# Side-chain changes in a nanobody against a PilZ domain-containing protein

The target is a PilZ domain-containing protein from Acidobacteriota, and the sequence used here may be a single domain of it. The site combines several strands with the loops around them, including stretches near both ends of the chain, and presents aromatic, aliphatic and charged side chains. The binder is a 118-residue nanobody (VHH).

All structures and binding effects described here are computed, with none measured.

Target sequence: MTMQSPANTRRWPRYPVNLPVSILLCDGPKEKHVSGLGIEISEGGMSLYAGIPLQPGDLTEIEFSQPHHARITAVVRNRTGYWFGLEFISRLLS

Starting nanobody: QVQLVESGGGLVQAGGSLRLSCAASGSISSISAMGWYRQAPGKERELVAAILILFGLTYYADSVKGRFTISRDNAKNTVYLQMNSLKPEDTAVYYCAARDLITKYDYWGQGTQVTVSS

Modelled complex:
Amino acid sequence: MTMQSPANTRRWPRYPVNLPVSILLCDGPKEKHVSGLGIEISEGGMSLYAGIPLQPGDLTEIEFSQPHHARITAVVRNRTGYWFGLEFISRLLS
Amino acid sequence: QVQLVESGGGLVQAGGSLRLSCAASGSISSISAMGWYRQAPGKERELVAAILILFGLTYYADSVKGRFTISRDNAKNTVYLQMNSLKPEDTAVYYCAARDLITKYDYWGQGTQVTVSS
Repeated sequence: MTMQSPANTRRWPRYPVNLPVSILLCDGPKEKHVSGLGIEISEGGMSLYAGIPLQPGDLTEIEFSQPHHARITAVVRNRTGYWFGLEFISRLLS
Repeated sequence: QVQLVESGGGLVQAGGSLRLSCAASGSISSISAMGWYRQAPGKERELVAAILILFGLTYYADSVKGRFTISRDNAKNTVYLQMNSLKPEDTAVYYCAARDLITKYDYWGQGTQVTVSS
């Protein structure tokens, strides 16, 4: 029997951050970008503050430039006021 | 399916250095995190270092901060762990791990032994 890892007891790290982000809103034929602040990130998600009209289940795209430029497609999973919990659903970099 | 292959383990004296490598292959386009765990005999496996690939951010356990450095070569899909100022307490089997963003599955390598003698 090969060595077995412990049953699913591990979590990948979460980081508190102060990450400026740009949130894509599709408002008619033009892209509209709204500024927000990422406050926690993980291997599969992010929470952020922003003044955006998105609701749980909506798709959006998050863009940031630090430490490098990236765009990530995400779904809103939770919302409380201006706080949003997002789950990433795209592959790496688009 | 993802395969992870570790290398670089061995025997080293306290104060020495080793560099571990983990090469990822297969369906790797949705890997969102990679890192290193270790397990000493009779102990729980613990996270040593990780990279959140989507953000280029690194994590280190307190016991290794300042001594270990994790890095990634995107072109080769390889993650490294540079281990400096090694202590006997660092003796363990070191495992590479990777997280698939889409399936949420964690993949594991076979492990590589690191032994630090006093």

Numbering runs sequentially along each chain and follows no antibody scheme. Each candidate is made from the current lead, initially the starting nanobody, and compared with it. Changed positions always belong to the binder, and the residues they contact belong to the target.

## D106I

Asp106 in CDR3 packs against the target's Trp12 and hydrogen-bonds to it. With isoleucine in its place, predicted affinity decreases sharply, and the complex cannot be modelled reliably. An isoleucine side chain cannot accept a hydrogen bond, so the polar link to Trp12 is probably important.

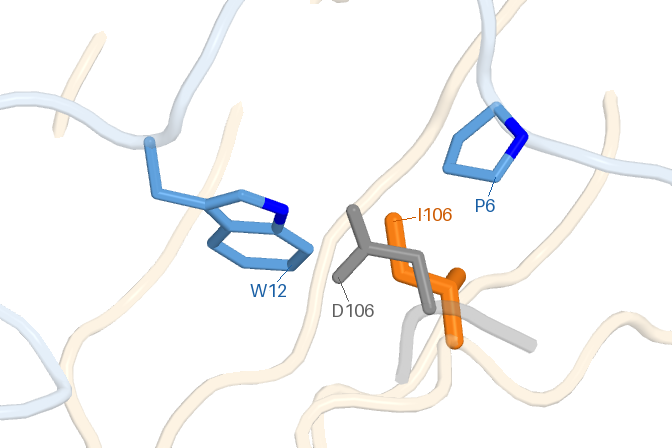
D106I beside target residues Pro6 and Trp12, with the old side chain gray, the new one orange and the target's residues blue. Only one of the repeated predictions is pictured each time, with dashes for its possible hydrogen bonds; the description keeps to bonds found in a majority of the models.

## G35D

Gly35 in CDR1 only grazes Trp12. Aspartate here is predicted to diminish binding severely, and no dependable binding arrangement emerges. The glycine may leave room that the tryptophan ring needs, which a carboxylate would crowd.

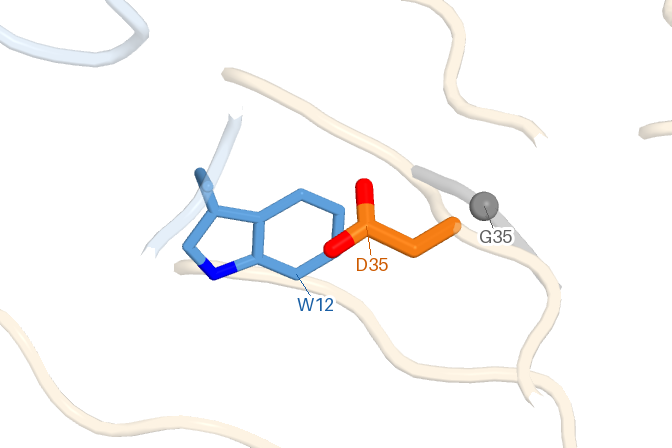
G35D overlaid on the earlier design's pose, with target Trp12.

## G35E

This candidate puts the longer glutamate at the same glycine, on the edge of Trp12. Computed binding goes far down, again without a trustworthy model of the complex. Extra reach and flexibility do not help. Since both replacements are acidic, bulk, charge or both could be responsible.

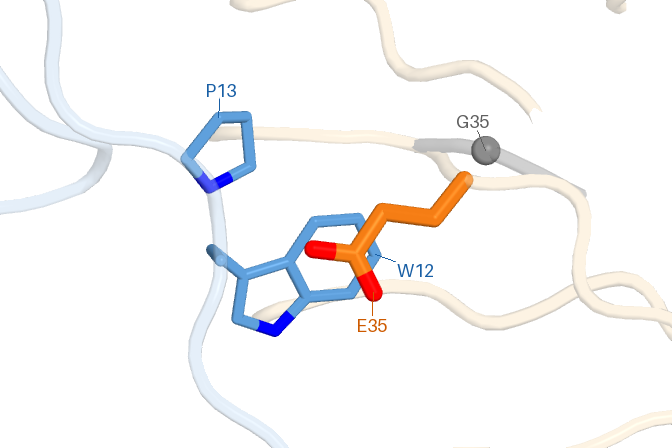
G35E overlaid on the earlier design's pose, with target Trp12 and Pro13.

## L101K

Leu101 in CDR3 rests on Gly44 and Phe88. Replacing it with lysine is expected to reduce affinity. The lysine merely brushes Phe88 and Ile89, and the binder's Phe55 loses its packing on Leu19. A flexible, charged side chain seems to cover this nonpolar patch less well than leucine.

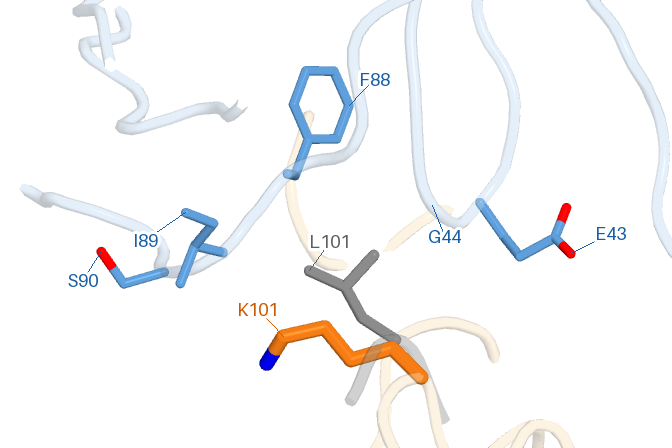
L101K with target Glu43, Gly44, Phe88, Ile89 and Ser90.

## T58E

Thr58 in CDR2 makes a backbone hydrogen bond to Tyr15. Glutamate leaves predicted affinity essentially unchanged, and the lead keeps threonine. The hydrogen bond survives, although the binder's Phe55 comes away from Leu19. A contact made through the main chain plausibly depends little on the side chain.

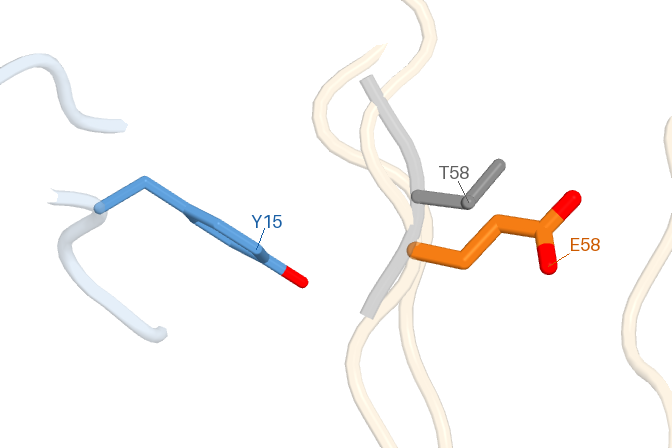
T58E with target Tyr15.

## K104Y

Lys104 in CDR3 forms a salt bridge with Glu87. When it becomes tyrosine, computed binding goes down. Tyr104 hydrogen-bonds to Glu87, while elsewhere the binder's Ser32 gains packing on Glu43 and its Tyr59 loses packing on Tyr15. A neutral hydrogen bond is apparently a poor substitute for the charge pair.

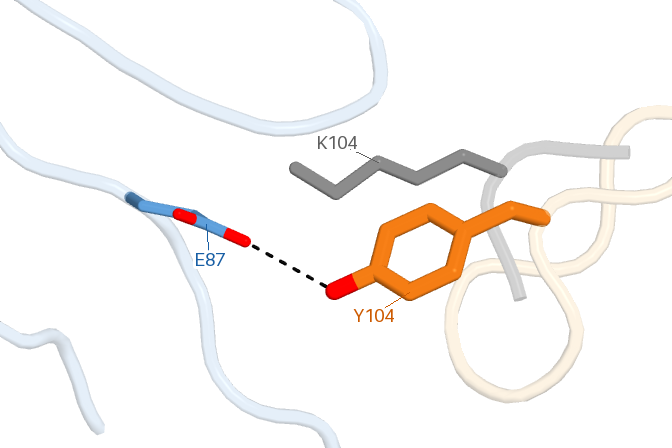
K104Y with target Glu87.

## A97W

Ala97 in CDR3 sets its methyl group against Trp12. Tryptophan at this position is expected to reduce affinity greatly. The candidate has no credible docked structure, but the likely problem is steric: a large ring now competes for the space that Trp12 occupies.

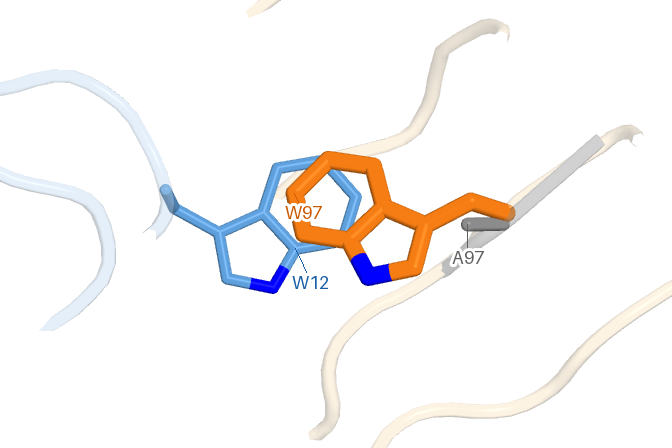
A97W overlaid on the earlier design's pose, with target Trp12.

## A50D

Ala50 in CDR2 packs on Trp12 and Pro13. Computed binding stays about level with aspartate, so the change is not carried forward.

Asp50 keeps both contacts and adds hydrogen bonding to Tyr15, partly through backbone. Meanwhile, the binder's Leu52 loses Pro13, Leu54 loses Phe88 and Phe55 loses Leu19. The polar gains may be offset by looser packing along CDR2.

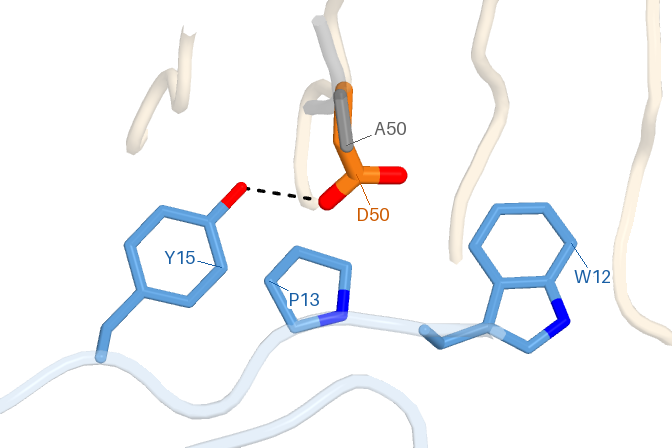
A50D with target Trp12, Pro13 and Tyr15.

## S29N

Ser29 in CDR1 makes only glancing contact with Leu92. Asparagine has no clear effect on predicted affinity, and serine stays. Asn29 forms a backbone hydrogen bond to Arg91, which seems to count for little on its own at this edge of the site.

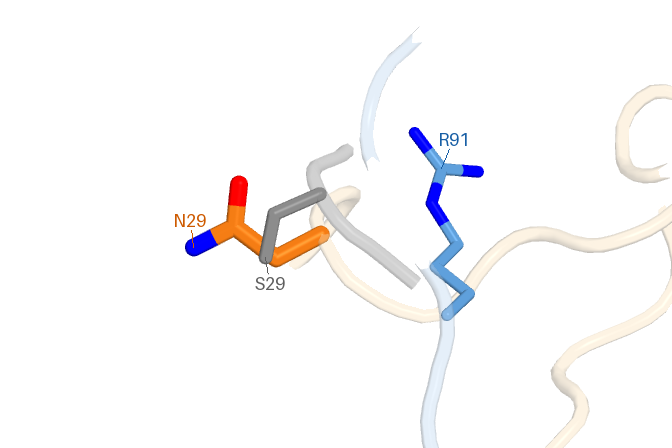
S29N with target Arg91.

## S29W

The same serine, just within reach of Leu92, now becomes tryptophan. Predicted affinity increases, and this candidate becomes the current lead.

Trp29 makes a backbone hydrogen bond to Arg91. In CDR2, the binder's Leu54 gains Phe64 and loses Phe88, Leu52 loses Pro13, and Phe55 loses Met46. Asparagine also bonded to Arg91 without benefit, so that bond is an unlikely explanation. The resettling of CDR2 may contribute, but the contacts do not establish a cause.

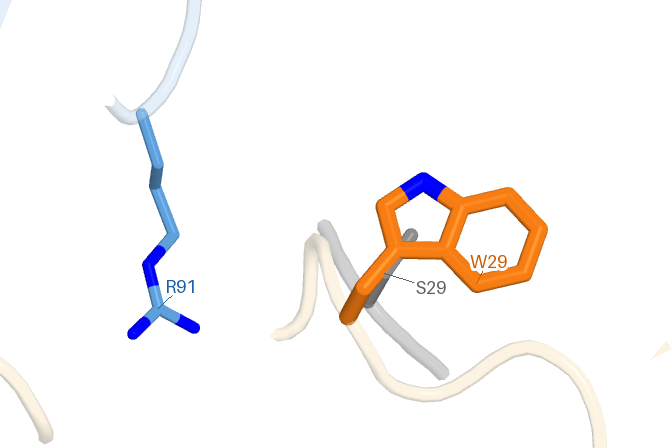
S29W with target Arg91.

## L101I

In the current lead, Leu101 still packs on Gly44 and Phe88. Its isomer isoleucine is predicted to diminish binding. Ile101 holds Phe88 but no longer packs on Gly44. Together with the lysine result, this suggests that shape matters as well as hydrophobicity, with leucine's more distant branch point fitting the surface better.

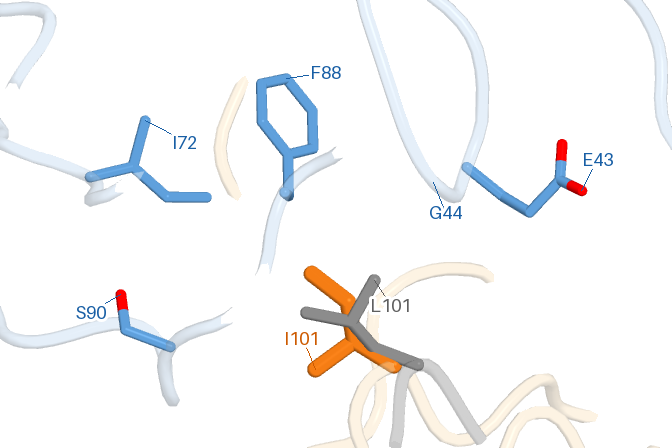
L101I with target Glu43, Gly44, Ile72, Phe88 and Ser90.

## L54F

Leu54 in CDR2 sits against the hydrophobic group of Phe64, Ala70 and Ile72. With phenylalanine, predicted affinity decreases. The ring retains Ile72 and reaches Arg91 but gives up Phe64 and Ala70, while the binder's Phe55 picks up Ile72. In this setting, the larger side chain appears to leave leucine's niche without finding an equally good one.

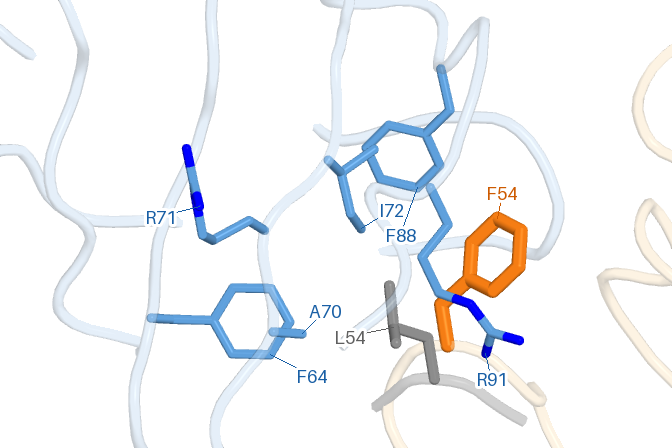
L54F with target Phe64, Ala70, Arg71, Ile72, Phe88 and Arg91.

## S32I

Ser32 in CDR1 hydrogen-bonds to the backbone of Glu43. Changing it to isoleucine is predicted to boost binding, and the current lead now carries S29W+S32I.

Ile32 gives up the hydrogen bond and packs on Glu43 and Phe88. Glutamate has a nonpolar stem beneath its charged tip, and covering nonpolar surface in this area probably outweighs the lost bond.

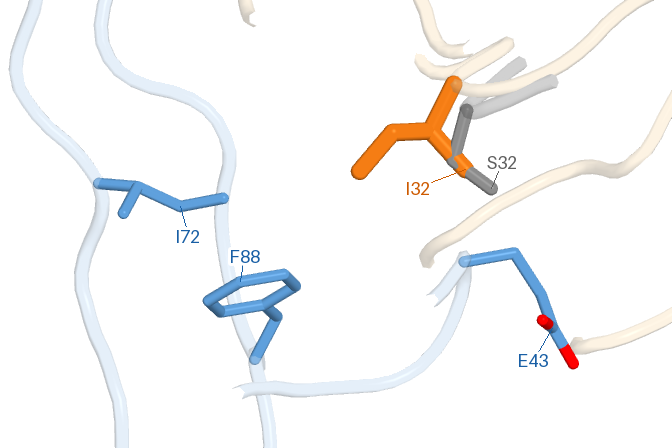
S32I with target Glu43, Ile72 and Phe88.

## W29S

With Ile32 present, Trp29 only skims Arg91, and this candidate returns it to serine. Computed binding is about the same, so the lead retains tryptophan. Ser29 touches Arg91 just as lightly. The earlier advantage of tryptophan therefore looks dependent on its surroundings, and the ring may add little in this background.

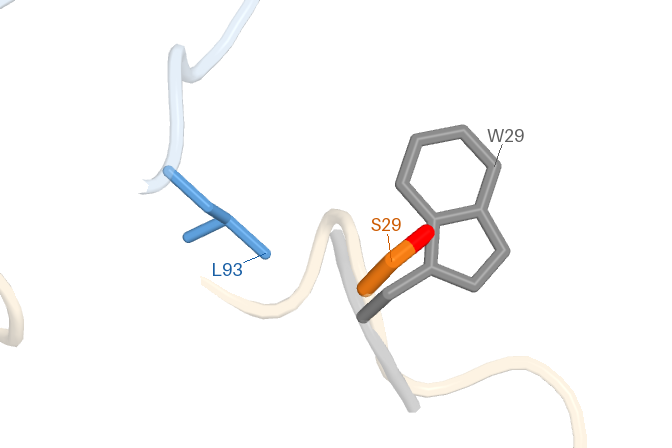
W29S with target Leu93.

## A33I

Ala33 in CDR1 lies against Trp12. Enlarging it to isoleucine is expected to reduce affinity. Ile33 keeps Trp12 and adds Glu43, but the binder's Ile32 loses Phe88, Leu57 loses Ile41 and Arg99 loses Glu43. The added bulk seems to win its own contact by displacing other parts of the interface.

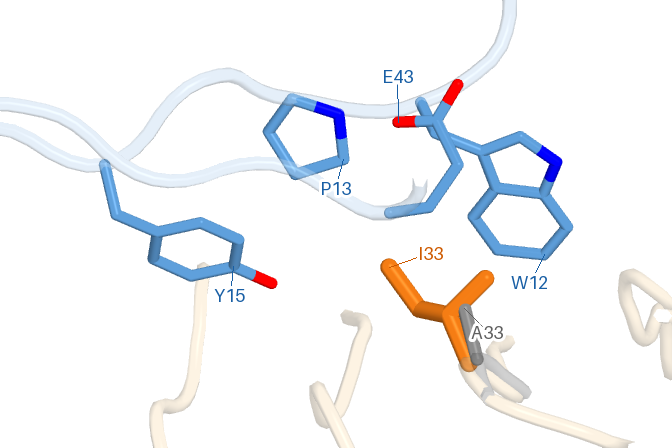
A33I with target Trp12, Pro13, Tyr15 and Glu43.

## I102L

Ile102 in CDR3 lightly touches Ile89 and Ser90. Predicted affinity holds steady with leucine, and the change is not kept. Leu102 makes only faint contact with Ile89. This loosely packed position appears to accept either branching pattern at the same size.

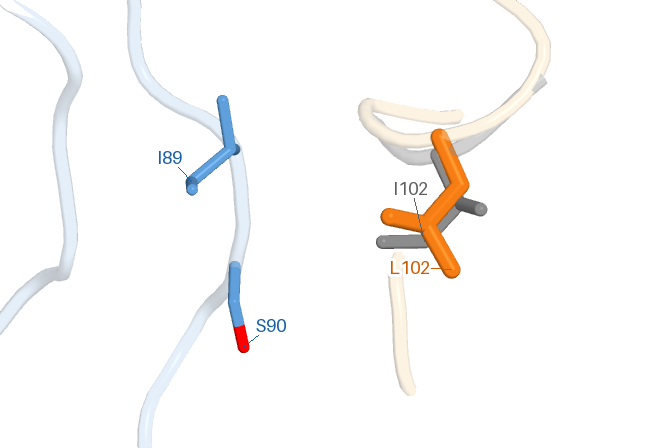
I102L with target Ile89 and Ser90.

## K104R

Lys104, still paired with Glu87, becomes arginine. The change makes no appreciable difference to computed binding, and lysine remains in the lead. Arg104 preserves the salt bridge, packs on Glu87 and hydrogen-bonds to the backbone of Phe88. Taken with the tyrosine result, this points to positive charge as the useful feature, with the extra contacts adding little.

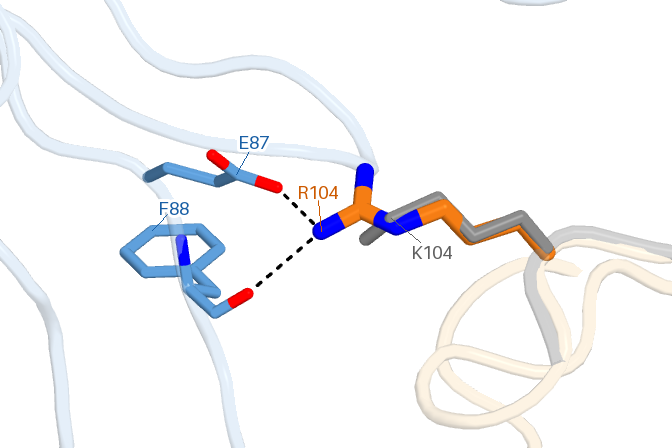
K104R with target Glu87 and Phe88.

## L54F

Leu54 still packs on Phe64, Ala70 and Ile72, and phenylalanine is now introduced into the lead containing Ile32. Computed binding goes up, making S29W+S32I+L54F the current lead.

This time the ring lies on Pro67, His68, Ala70 and Leu92. The binder's Trp29 gains packing on Arg91, while Ile32 and Phe55 lose Phe88 and Leu57 loses Ile41. The two L54F candidates differ only at position 32. Isoleucine there may shift the neighboring loops enough for the ring to reach proline and histidine, both good packing partners for an aromatic group.

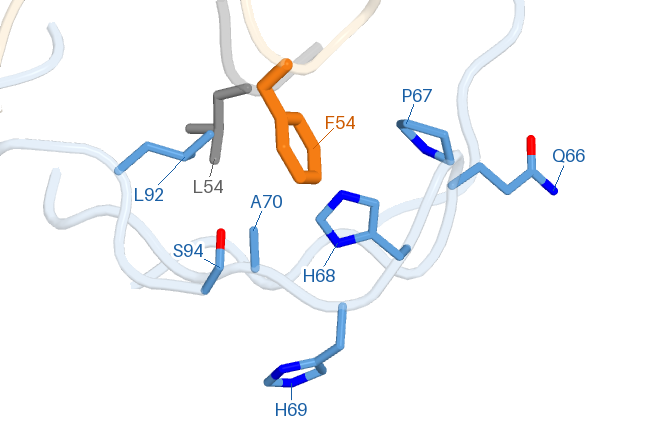
L54F with target Gln66, Pro67, His68, His69, Ala70, Leu92 and Ser94.

## I102V

Ile102 packs on Ser90 in the current lead. Shortening it to valine is predicted to diminish binding, so isoleucine stays.

Val102 only grazes Ile89 and Ser90. The binder's Phe54 moves off Pro67, His68 and Leu92 and onto Arg91, while Ile32 gains Phe88 and Leu101 gains Ser90. Phe54 also touched Arg91 in the less favorable L54F candidate, so the cost may come from the ring's relocation as well as from valine's shorter reach.

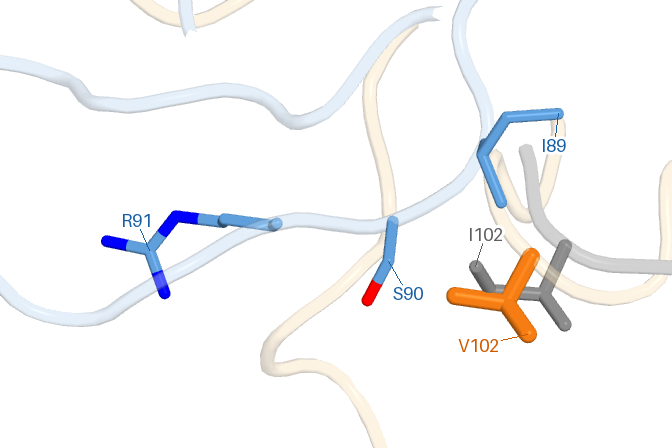
I102V with target Ile89, Ser90 and Arg91.

## The resulting design

The best design overall is S29W+S32I+L54F. Its predicted affinity is far higher than that of the starting nanobody, and its interface is modelled with confidence.

Final nanobody: QVQLVESGGGLVQAGGSLRLSCAASGSIWSIIAMGWYRQAPGKERELVAAILIFFGLTYYADSVKGRFTISRDNAKNTVYLQMNSLKPEDTAVYYCAARDLITKYDYWGQGTQVTVSS

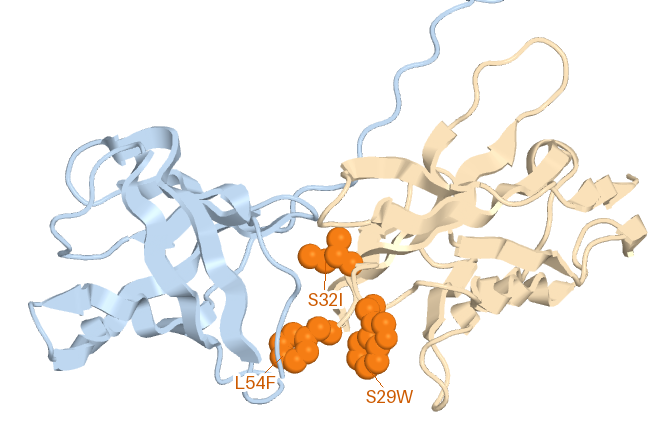
The whole final complex, with the target pale blue, the binder pale orange and the side chains that differ from the start as orange spheres.

## What this target wants from a binder

The predictions favor leaving room for the target's Trp12 and keeping a hydrogen-bond partner beside it. On the binder, that means small residues at Ala33, Gly35 and Ala97, together with Asp106. The largest computed losses come from acidic residues at 35, tryptophan at 97 and isoleucine at 106. Position 50 tolerates aspartate without gaining from it.

Across the rest of the site, the models favor well-fitted nonpolar side chains. The binder's Ile32 packs on Glu43, and Leu101 covers Phe88, where both lysine and isoleucine fare worse. Position 102, beside Ser90, accepts isoleucine or leucine but does less well with valine. Phe54 is favored on Pro67, His68, Ala70 and Leu92, though only in the background containing Ile32. The binder's Leu52, Phe55, Leu57 and Tyr59 also pack along the surface around Tyr15 and Ile41, but no alternatives to them are tested.

Opposite the target's Glu87, the predictions favor a positive charge at binder position 104, either lysine or arginine. Binder positions 29 and 58 look more permissive, and the contribution of Trp29 remains uncertain. Overall, the computed results argue against crowding Trp12, removing the salt bridge, or adding a contact at the expense of neighboring packing.